Student: A phenylalanine juts from a helix of our target, the putative HNH nuclease YajD from Bacillota. We approach it with an antibody Fv.

Target: MARHPEVYKNKQWEPARQFVIIRANGLCEECHAKGIIKPGKEVDHIIELTDANKHDWNIAYNPENLQYLCTDCHNHKSGRSTGLQDFLIPPISQEGS

Starting Fv: VH: QVQLVQSGAEVKKPGSSVKVSCKASGGTFRGYPVSWVRQAPGQGLEWMGWISPIFGITNYAQKFQGRVIITADESSNTAYMELNSLKSEDTAVYYCAKRDSYFEYVNGKRSLRYKEIWGQGTMVTVSS VL: DIVLTQTPLSLPVSLGDQASISCRSSQSLGSPNSFNSLHWYLQKPGQSPKLLIYKVSNRASGVPDRFSGSGSGTDFTLKISRVEAEDLGVYFCSQNQFFGPITFGAGTKLELK

Modelled complex:
């Protein structure tokens, strides 16, 4: 049983999951960041769900708080969450130019 | 090269309705929310609402609740905003806007990027 | 709803000046555990608004490095180190979350003296 099963039973979960898998092109996003092409397996929360935050849709269902991971990355993740810092660091690639 | 192309200007009488279209060209509409924002002449920006087609959700600003209907047709890459019971103070330019968010990967580091595009605007004039 | 208060509402400048625009929110924004954050837009005369700075300090694609954003909590600032003619127009701050209302400040008109 996943922790906080009510989150995954809410009708917003599957659209959020689909959004993230499509964004990731089916690949593990953490492996892809390392230059490794590996299929994803699970959609995972970047900021972990807690009893205090699980009802906030911007934590539970916002694609910006979700990532698509392979099993290995998912199992290793507990020491790697950086919260919102990843969203504050500008990429070096050009967008739309 | 994605662009949002809106329907043309309209002149309406008080009490009538207007429906403005917003079509994505040169790319995909799918999945990302579309917002509607208006600007009365000489005034600031006023958010009206948004639709997220993949979530099947709309969210309306309190001021427009009950008068605005925002819809999307993913097969035609088009969003619509309908405003009912028009008044003279509804005279404004109406914009659609779309923000895509995605991850870019640099040196093994994931960074969230925004790409945001706005339609050209649709002037709606409400006068008797 | 979150109220954003911009100051000044009008900012006359000469080309080459440094310009600074303030945005104050009625609630704290941009914490590490929040996806509610502050953004800046520029609307040039006769044009649609354009995203300039997102998430307080990140420049959108194609935005020159003379633009910088800073701030935390309730107080945010947009700076232009050397104003050019193409920078004239109205600047808006904005806040949003993925699932929530969007609000804008009233705007700051950057104009020549």
């Amino acid at each position: 049983m996943a922790r906080h099963p009510e989150v995954y039973k809410n009708k917003q979960w599957e659209p959020a999951r689909q959004f993230v898998i499509i964004r990731a092109n089916g690949l593990c996003e953490e492996c892809h960041a390392k230059g490794i092409i590996k299929p994803g397996k699970e959609v995972d929360h970047i900021i972990e769900l807690t009893d205090a935050n699980k009802h906030d849709w911007n934590i539970a269902y916002n694609p910006e708080n979700l990532q698509y991971l392979c099993t290995d990355c998912h199992n290793h993740k507990s020491g790697r969450s950086t919260g919102l810092q990843d969203f504050l660091i500008p990429p070096i690639s050009q967008e739309g130019s | 090269q994605v662009q949002l192309v809106q329907s043309g200007a309209e002149v309406k009488k008080p009490g009538s309705s207007v429906k403005v279209s917003c079509k994505a060209s040169g790319g995909t509409f799918r999945g990302y929310p579309v917002s509607w924002v208006r600007q009365a002449p000489g005034q600031g920006l006023e958010w009206m609402g948004w639709i997220s087609p993949i979530f099947g959700i709309t969210n309306y600003a309190q001021k427009f609740q009950g008068r605005v209907i925002i819809t999307a047709d993913e097969s035609s890459n088009t969003a619509y905003m309908e405003l009912n019971s028009l008044k003279s103070e509804d005279t404004a330019v109406y914009y659609c806007a779309k923000r895509d968010s995605y991850f870019e990967y640099v040196n093994g580091k994931r960074s969230l990027r925004y790409k945001e595009i706005w339609g050209q605007g649709t002037m709606v004039t409400v006068s008797s | 709803d979150i109220v954003l208060t911009q100051t000044p509402l009008s900012l006359p400048v000469s080309l080459g000046d440094q310009a600074s625009i303030s945005c104050r929110s009625s609630q704290s924004l941009g914490s590490p555990n929040s996806f509610n954050s502050l953004h800046w837009y520029l609307q040039k005369p006769g044009q649609s608004p354009k995203l300039l700075i997102y998430k307080v300090s990140n420049r959108a694609s194609g935005v020159p490095d003379r633009f910088s954003g800073s701030g935390s909590g309730t107080d945010f600032t947009l700076k232009i180190s050397r104003v050019e003619a193409e920078d004239l127009g109205v600047y808006f701050c904005s806040q949003n979350q993925f699932f929530g209302p969007i609000t804008f400040g009233a705007g700051t008109k950057l104009e020549l003296k």

How should I read the comparisons?

Tutor: All structures and binding effects here are computed, not measured. That phenylalanine is Phe19. Antibody residues carry HC or LC, for heavy or light chain, and are numbered sequentially along each; unlabelled residues are the target's.

Student: What is the expected effect of LC F35Q?

Tutor: It is expected to diminish binding. LC Phe35, in CDR-L1, rests against Ile47, Ile59, Glu64 and Asn65, and glutamine gives no reliable pose. The isoleucines probably need a nonpolar partner.

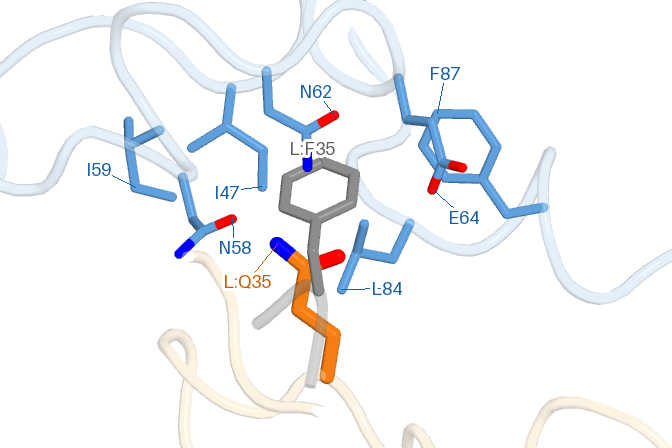
LC F35Q overlaid on the earlier pose near Ile47 and Ile59, with the old side chain gray, the new orange and target residues blue. Dashes in these pictures mark polar contacts in a single prediction; the text goes by what most predictions agree on, which may be fewer bonds.

Student: Is HC Y114N with LC F98Y an improvement?

Tutor: No, it is a large predicted step backward. HC Tyr114 hydrogen-bonds to Glu64, while LC Phe98 lies against Phe19, Asn62 and Pro63. The variant has no dependable pose, and either mutation could be responsible.

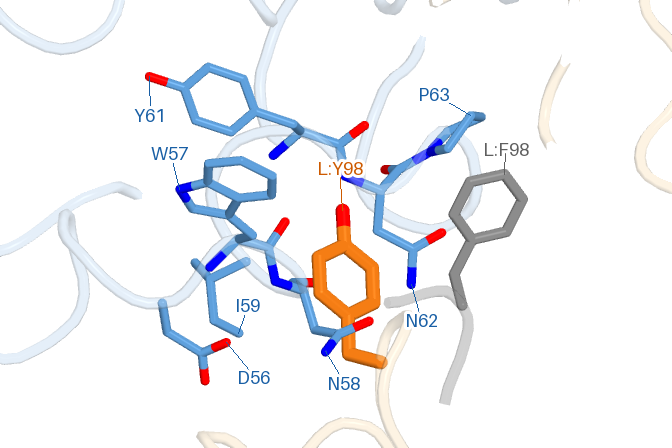
LC F98Y overlaid on the earlier pose near Asn62 and Pro63.

Student: Does the antibody bind better with HC F55S and LC Y54W?

Tutor: No, it is predicted to bind worse, with an uncertain pose. HC Phe55, in CDR-H2, covers Pro15, Ala16 and Pro63, whereas framework LC Tyr54 has no steady contact. Losing that nonpolar cover is the likelier cause.

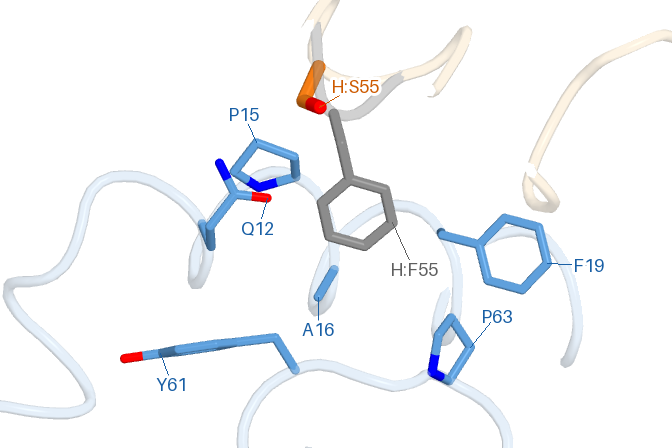
HC F55S near Pro15, Ala16 and Pro63.

Student: Gain, loss or neutral for HC F103Y, HC E104Y and LC S61L?

Tutor: A predicted loss. The pose shifts, and HC residue 103, in CDR-H3, leaves Arg23 and Glu29 for Glu64, hydrogen-bonding to its backbone. The other two positions lack steady contacts before and after. A new hydrogen bond need not mean a better interface.

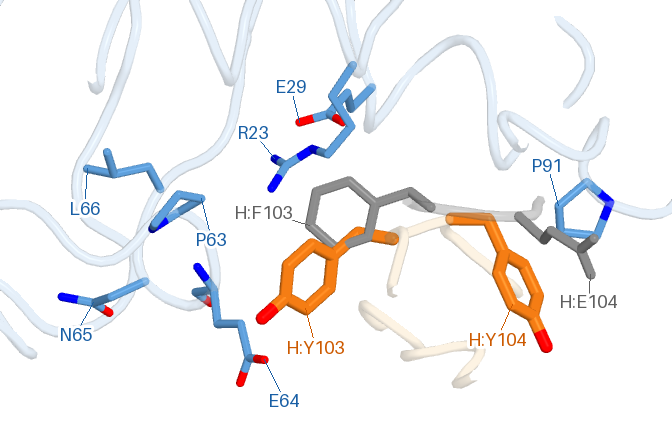
HC F103Y and HC E104Y near Arg23, Glu29 and Glu64.

Student: Which way does binding move with HC I54L, HC S101G and LC F99Y?

Tutor: Downward, in the prediction. HC Leu54 still meets Phe19, and HC Ser101 has little contact to lose. But LC Phe99, in CDR-L3, touches Trp57, Asn58, Tyr61 and Asn62, and tyrosine keeps only Tyr61 in a shifted pose. LC Gln97 also loses its packing against Asn58, so I suspect that loop.

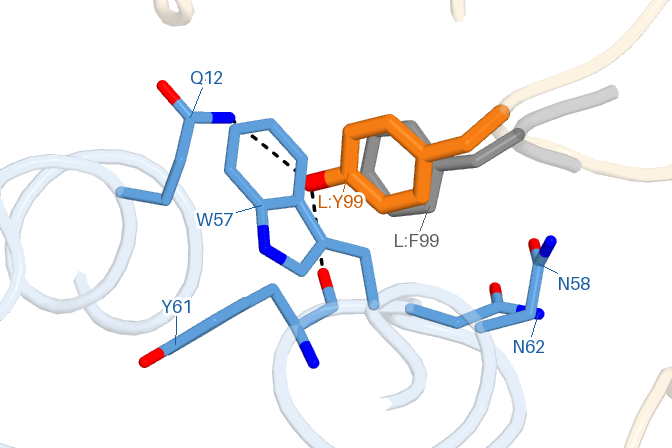
LC F99Y near Trp57, Asn58 and Tyr61.

Student: Does HC E104G with HC S111Y gain or lose affinity?

Tutor: It gains predicted affinity and becomes the best design so far. Neither position has steady contacts before or after, so the cause is unclear. The pose shifts and HC Arg110 settles against Gln67, perhaps because CDR-H3 reshapes.

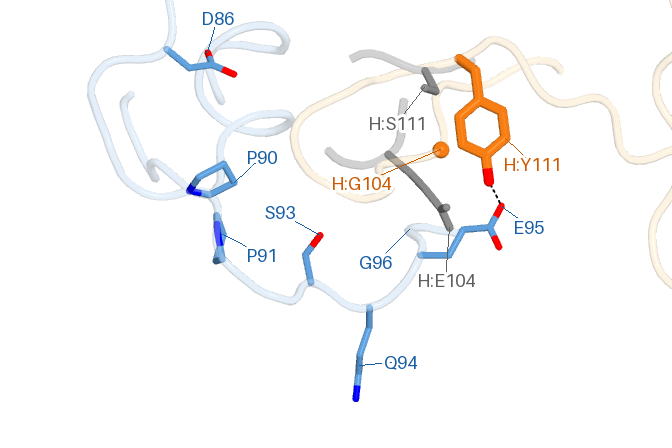
HC S111Y and HC E104G, with Pro90, Pro91 and Gln94.

Student: What should HC R110E do on that background?

Tutor: It is expected to weaken binding. Arginine forms a salt bridge with Glu30 and a hydrogen bond to Gln67. Glutamate loses both and meets Pro90 instead, while HC Tyr105 slips off His32 and Ala33. Repulsion from Glu30 is plausible.

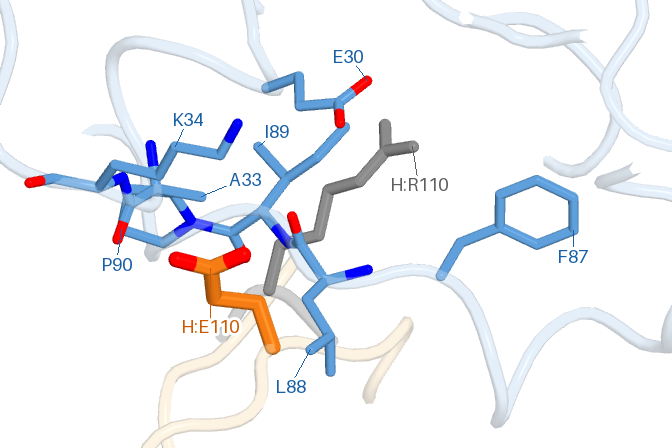
HC R110E, with Glu30, Ala33 and Pro90.

Student: Does LC N33G improve on the best design so far?

Tutor: No, it is predicted to be on par, and is not kept. Both residues merely graze the Ile59 area. Elsewhere, HC Arg99 gains a salt bridge to Glu64 and HC Gly108 loses a backbone hydrogen bond to Ala33.

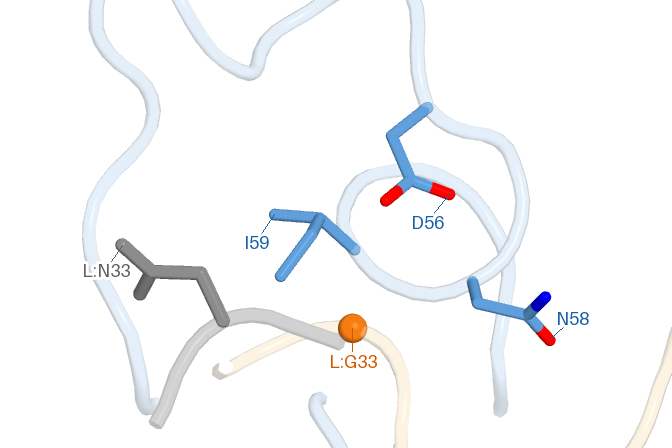
LC N33G near Asn58 and Ile59, with the old antibody overlaid on the new pose.

Student: Is binding better with HC I54Y, HC G108W and HC Y114N?

Tutor: No, far worse in the model, with no trustworthy pose. HC Ile54's contacts with Pro15 and Phe19, HC Gly108's bond to Ala33 and HC Tyr114's hold on Glu64 are all at stake. Both variants with HC Y114N fare badly, but neither isolates it.

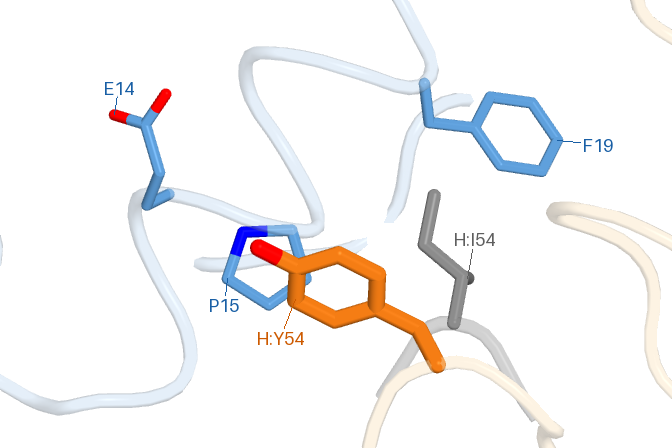
HC I54Y overlaid on the earlier pose near Pro15 and Phe19.

Student: How would you label HC G31P, HC R110L and HC Y111T?

Tutor: A large predicted gain, and all three carry forward. In CDR-H1, glycine only brushes Phe19, but proline fits against Phe19, Ile22 and Arg23. HC Leu110 trades the salt bridge for packing against Glu30, so a positive charge there seems dispensable. HC Thr111 has no steady contact. The pose shifts, bringing HC Phe103 onto Ile46 and Gln67, and the credit cannot be divided.

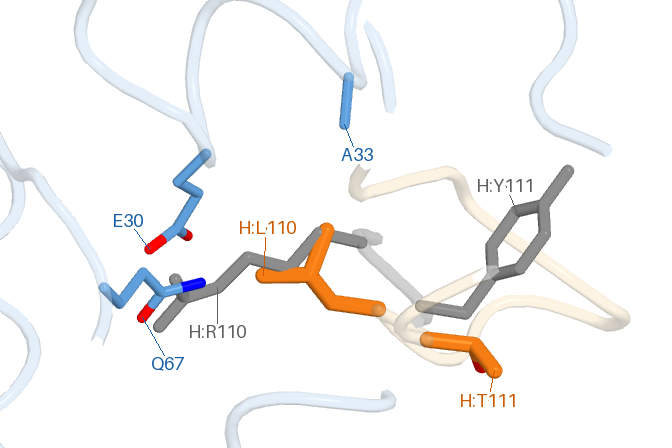
HC R110L and HC Y111T near Glu30 and Gln67, with the old antibody overlaid on the new pose.

Student: What direction does binding take with HC S101L, HC Y105R and LC F99W?

Tutor: Sharply downward, as modelled. HC Leu101 reaches Glu64, but HC Arg105 loses Ala33 and keeps only Lys34, a like charge. LC Trp99 hydrogen-bonds to Tyr61's backbone yet gives up Asn58 and Asn62 as the pose shifts. Either loss could matter.

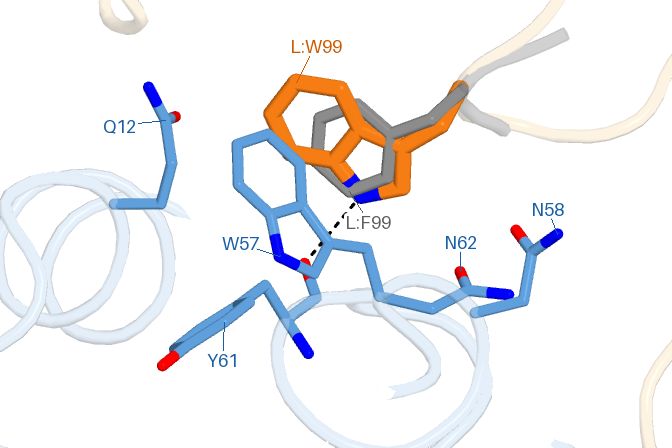
LC F99W near Trp57, Asn58 and Tyr61.

Student: What happens to affinity with HC S101E, HC F103K and LC F99Q?

Tutor: Predicted affinity falls steeply, and no convincing pose emerges. HC Ser101 only skims Arg23, but HC Phe103 spans Glu29, Ile46 and Gln67, and LC Phe99 sits by Trp57 and Tyr61. Replacing both rings with polar side chains probably costs too much packing.

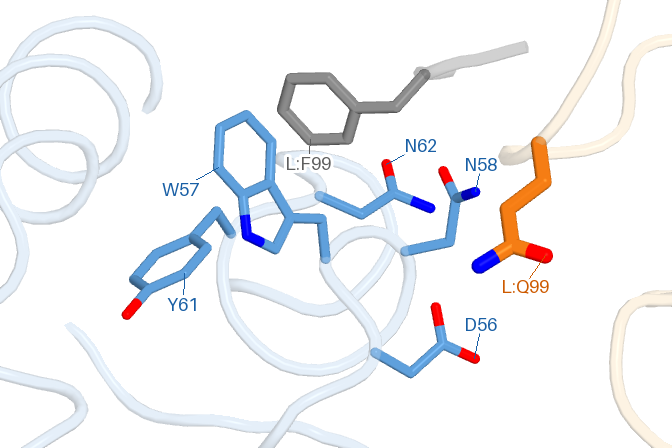
LC F99Q overlaid on the earlier pose near Trp57 and Tyr61.

Student: What do you expect from HC F55G, HC I57N and HC Y114D?

Tutor: Greatly diminished binding is expected. HC Asn57 gains a hydrogen bond to Gln12, but HC Gly55 no longer covers Pro15, Ala16 and Pro63, and HC Asp114 lets go of Glu64. HC Phe103 also comes away as the pose shifts. The new bond apparently cannot compensate.

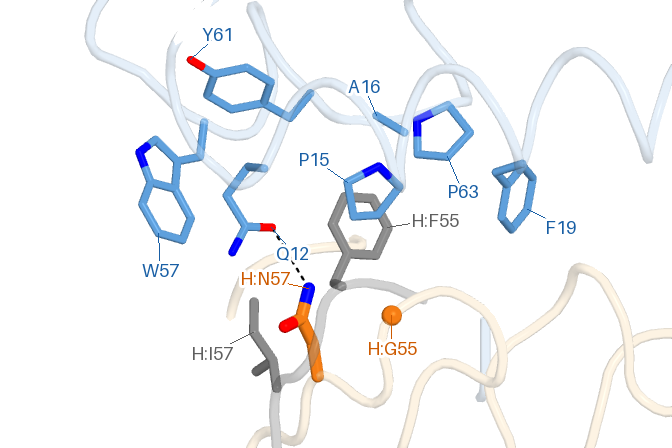
HC F55G and HC I57N near Gln12, Pro15 and Pro63.

Student: Is HC P31A with LC N33G an improvement?

Tutor: No, a predicted step backward. Alanine keeps Phe19 and Ile22 but loses Arg23, and LC Gly33 gives up only faint contacts. Since LC N33G alone is neutral on an earlier background, the missing proline probably explains it.

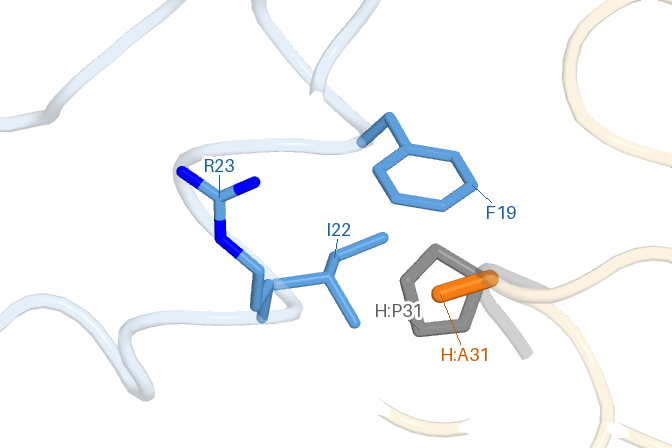
HC P31A near Phe19, Ile22 and Arg23.

Student: Does it bind better with HC Y32L, HC F55Y and HC G104T?

Tutor: No, the prediction is far worse, and the pose is unresolved. HC Tyr32 leans on Phe19, HC Phe55 covers its nonpolar patch, and HC Gly104 grazes Ala33. A lost ring, an added hydroxyl or a crowded loop could each contribute.

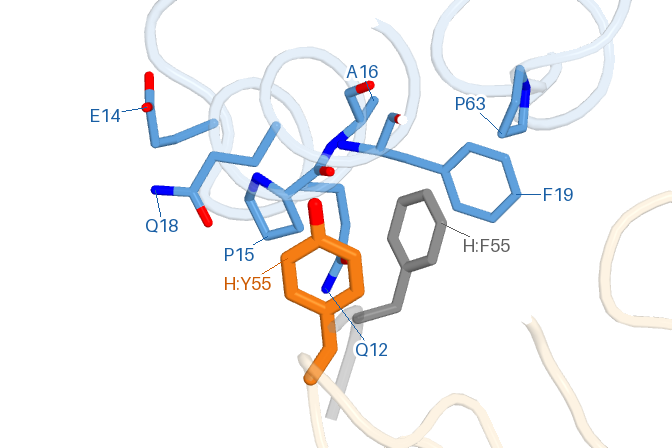
HC F55Y overlaid on the earlier pose near Pro15, Ala16 and Pro63.

Student: Gain, loss or neutral for HC G104A with HC Y105P?

Tutor: A computed loss. HC Ala104 grazes Ala33 just as glycine does, while HC Pro105 keeps Ala33 but loses tyrosine's contact with Lys34. Both mutations may also restrict the loop's shape.

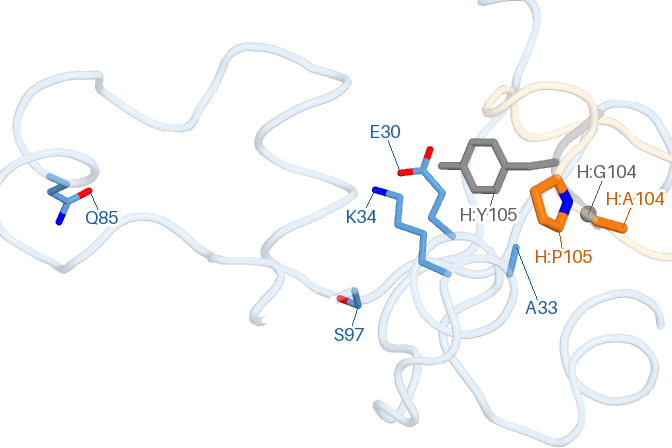
HC Y105P and HC G104A near Ala33 and Lys34.

Student: Which way does HC S101F move binding?

Tutor: Upward, by prediction, and it is kept. Serine scarcely reaches Arg23, whereas phenylalanine nestles against Phe19, Arg23, Pro63 and Glu64, and HC Tyr32 now meets Arg23 too. The ring seems to fill vacant space. Glycine, leucine and glutamate here come only alongside other mutations, so their own effects are unknown.

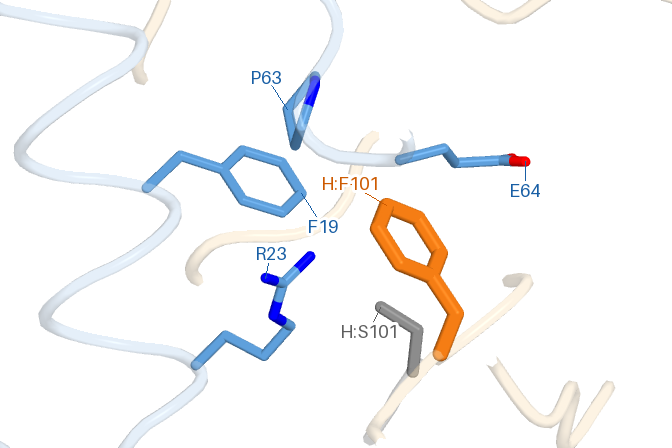
HC S101F near Phe19, Arg23, Pro63 and Glu64.

Student: Which design is best overall?

Tutor: That one, carrying HC G31P, S101F, E104G, R110L and S111T with the light chain unchanged. Its modelled interface is confident, and it is predicted to bind far better than the start.

Final Fv: VH: QVQLVQSGAEVKKPGSSVKVSCKASGGTFRPYPVSWVRQAPGQGLEWMGWISPIFGITNYAQKFQGRVIITADESSNTAYMELNSLKSEDTAVYYCAKRDFYFGYVNGKLTLRYKEIWGQGTMVTVSS VL: DIVLTQTPLSLPVSLGDQASISCRSSQSLGSPNSFNSLHWYLQKPGQSPKLLIYKVSNRASGVPDRFSGSGSGTDFTLKISRVEAEDLGVYFCSQNQFFGPITFGAGTKLELK

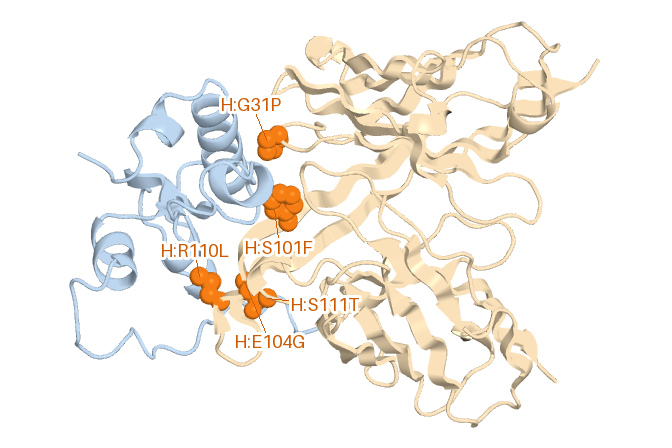
The final complex, with the target pale blue, the antibody pale orange and side chains that differ from the start as orange spheres.

Student: So what does this target want?

Tutor: The predictions favor surrounding Phe19 with nonpolar and aromatic side chains: HC Pro31, Tyr32, Pro33, Ile54, Phe55 and Phe101 on one chain, and LC Phe98 on the other. They favor LC Phe35 against Ile47 and Ile59, LC Phe99 by Trp57 and Tyr61, HC Phe103 at Ile46 and Gln67, and HC Tyr105 along Ala33 and Lys34. Polar contacts complete the site, with HC Tyr114 and LC Lys55 holding Glu64, and CDR-L3 hydrogen-bonding to Asn58.

They disfavor glutamine at LC 35 and a negative charge at HC 110, near Glu30. Less certainly, since those mutations come in groups, they argue against shrinking the contacting rings or swapping the contacting phenylalanines for tyrosine or tryptophan.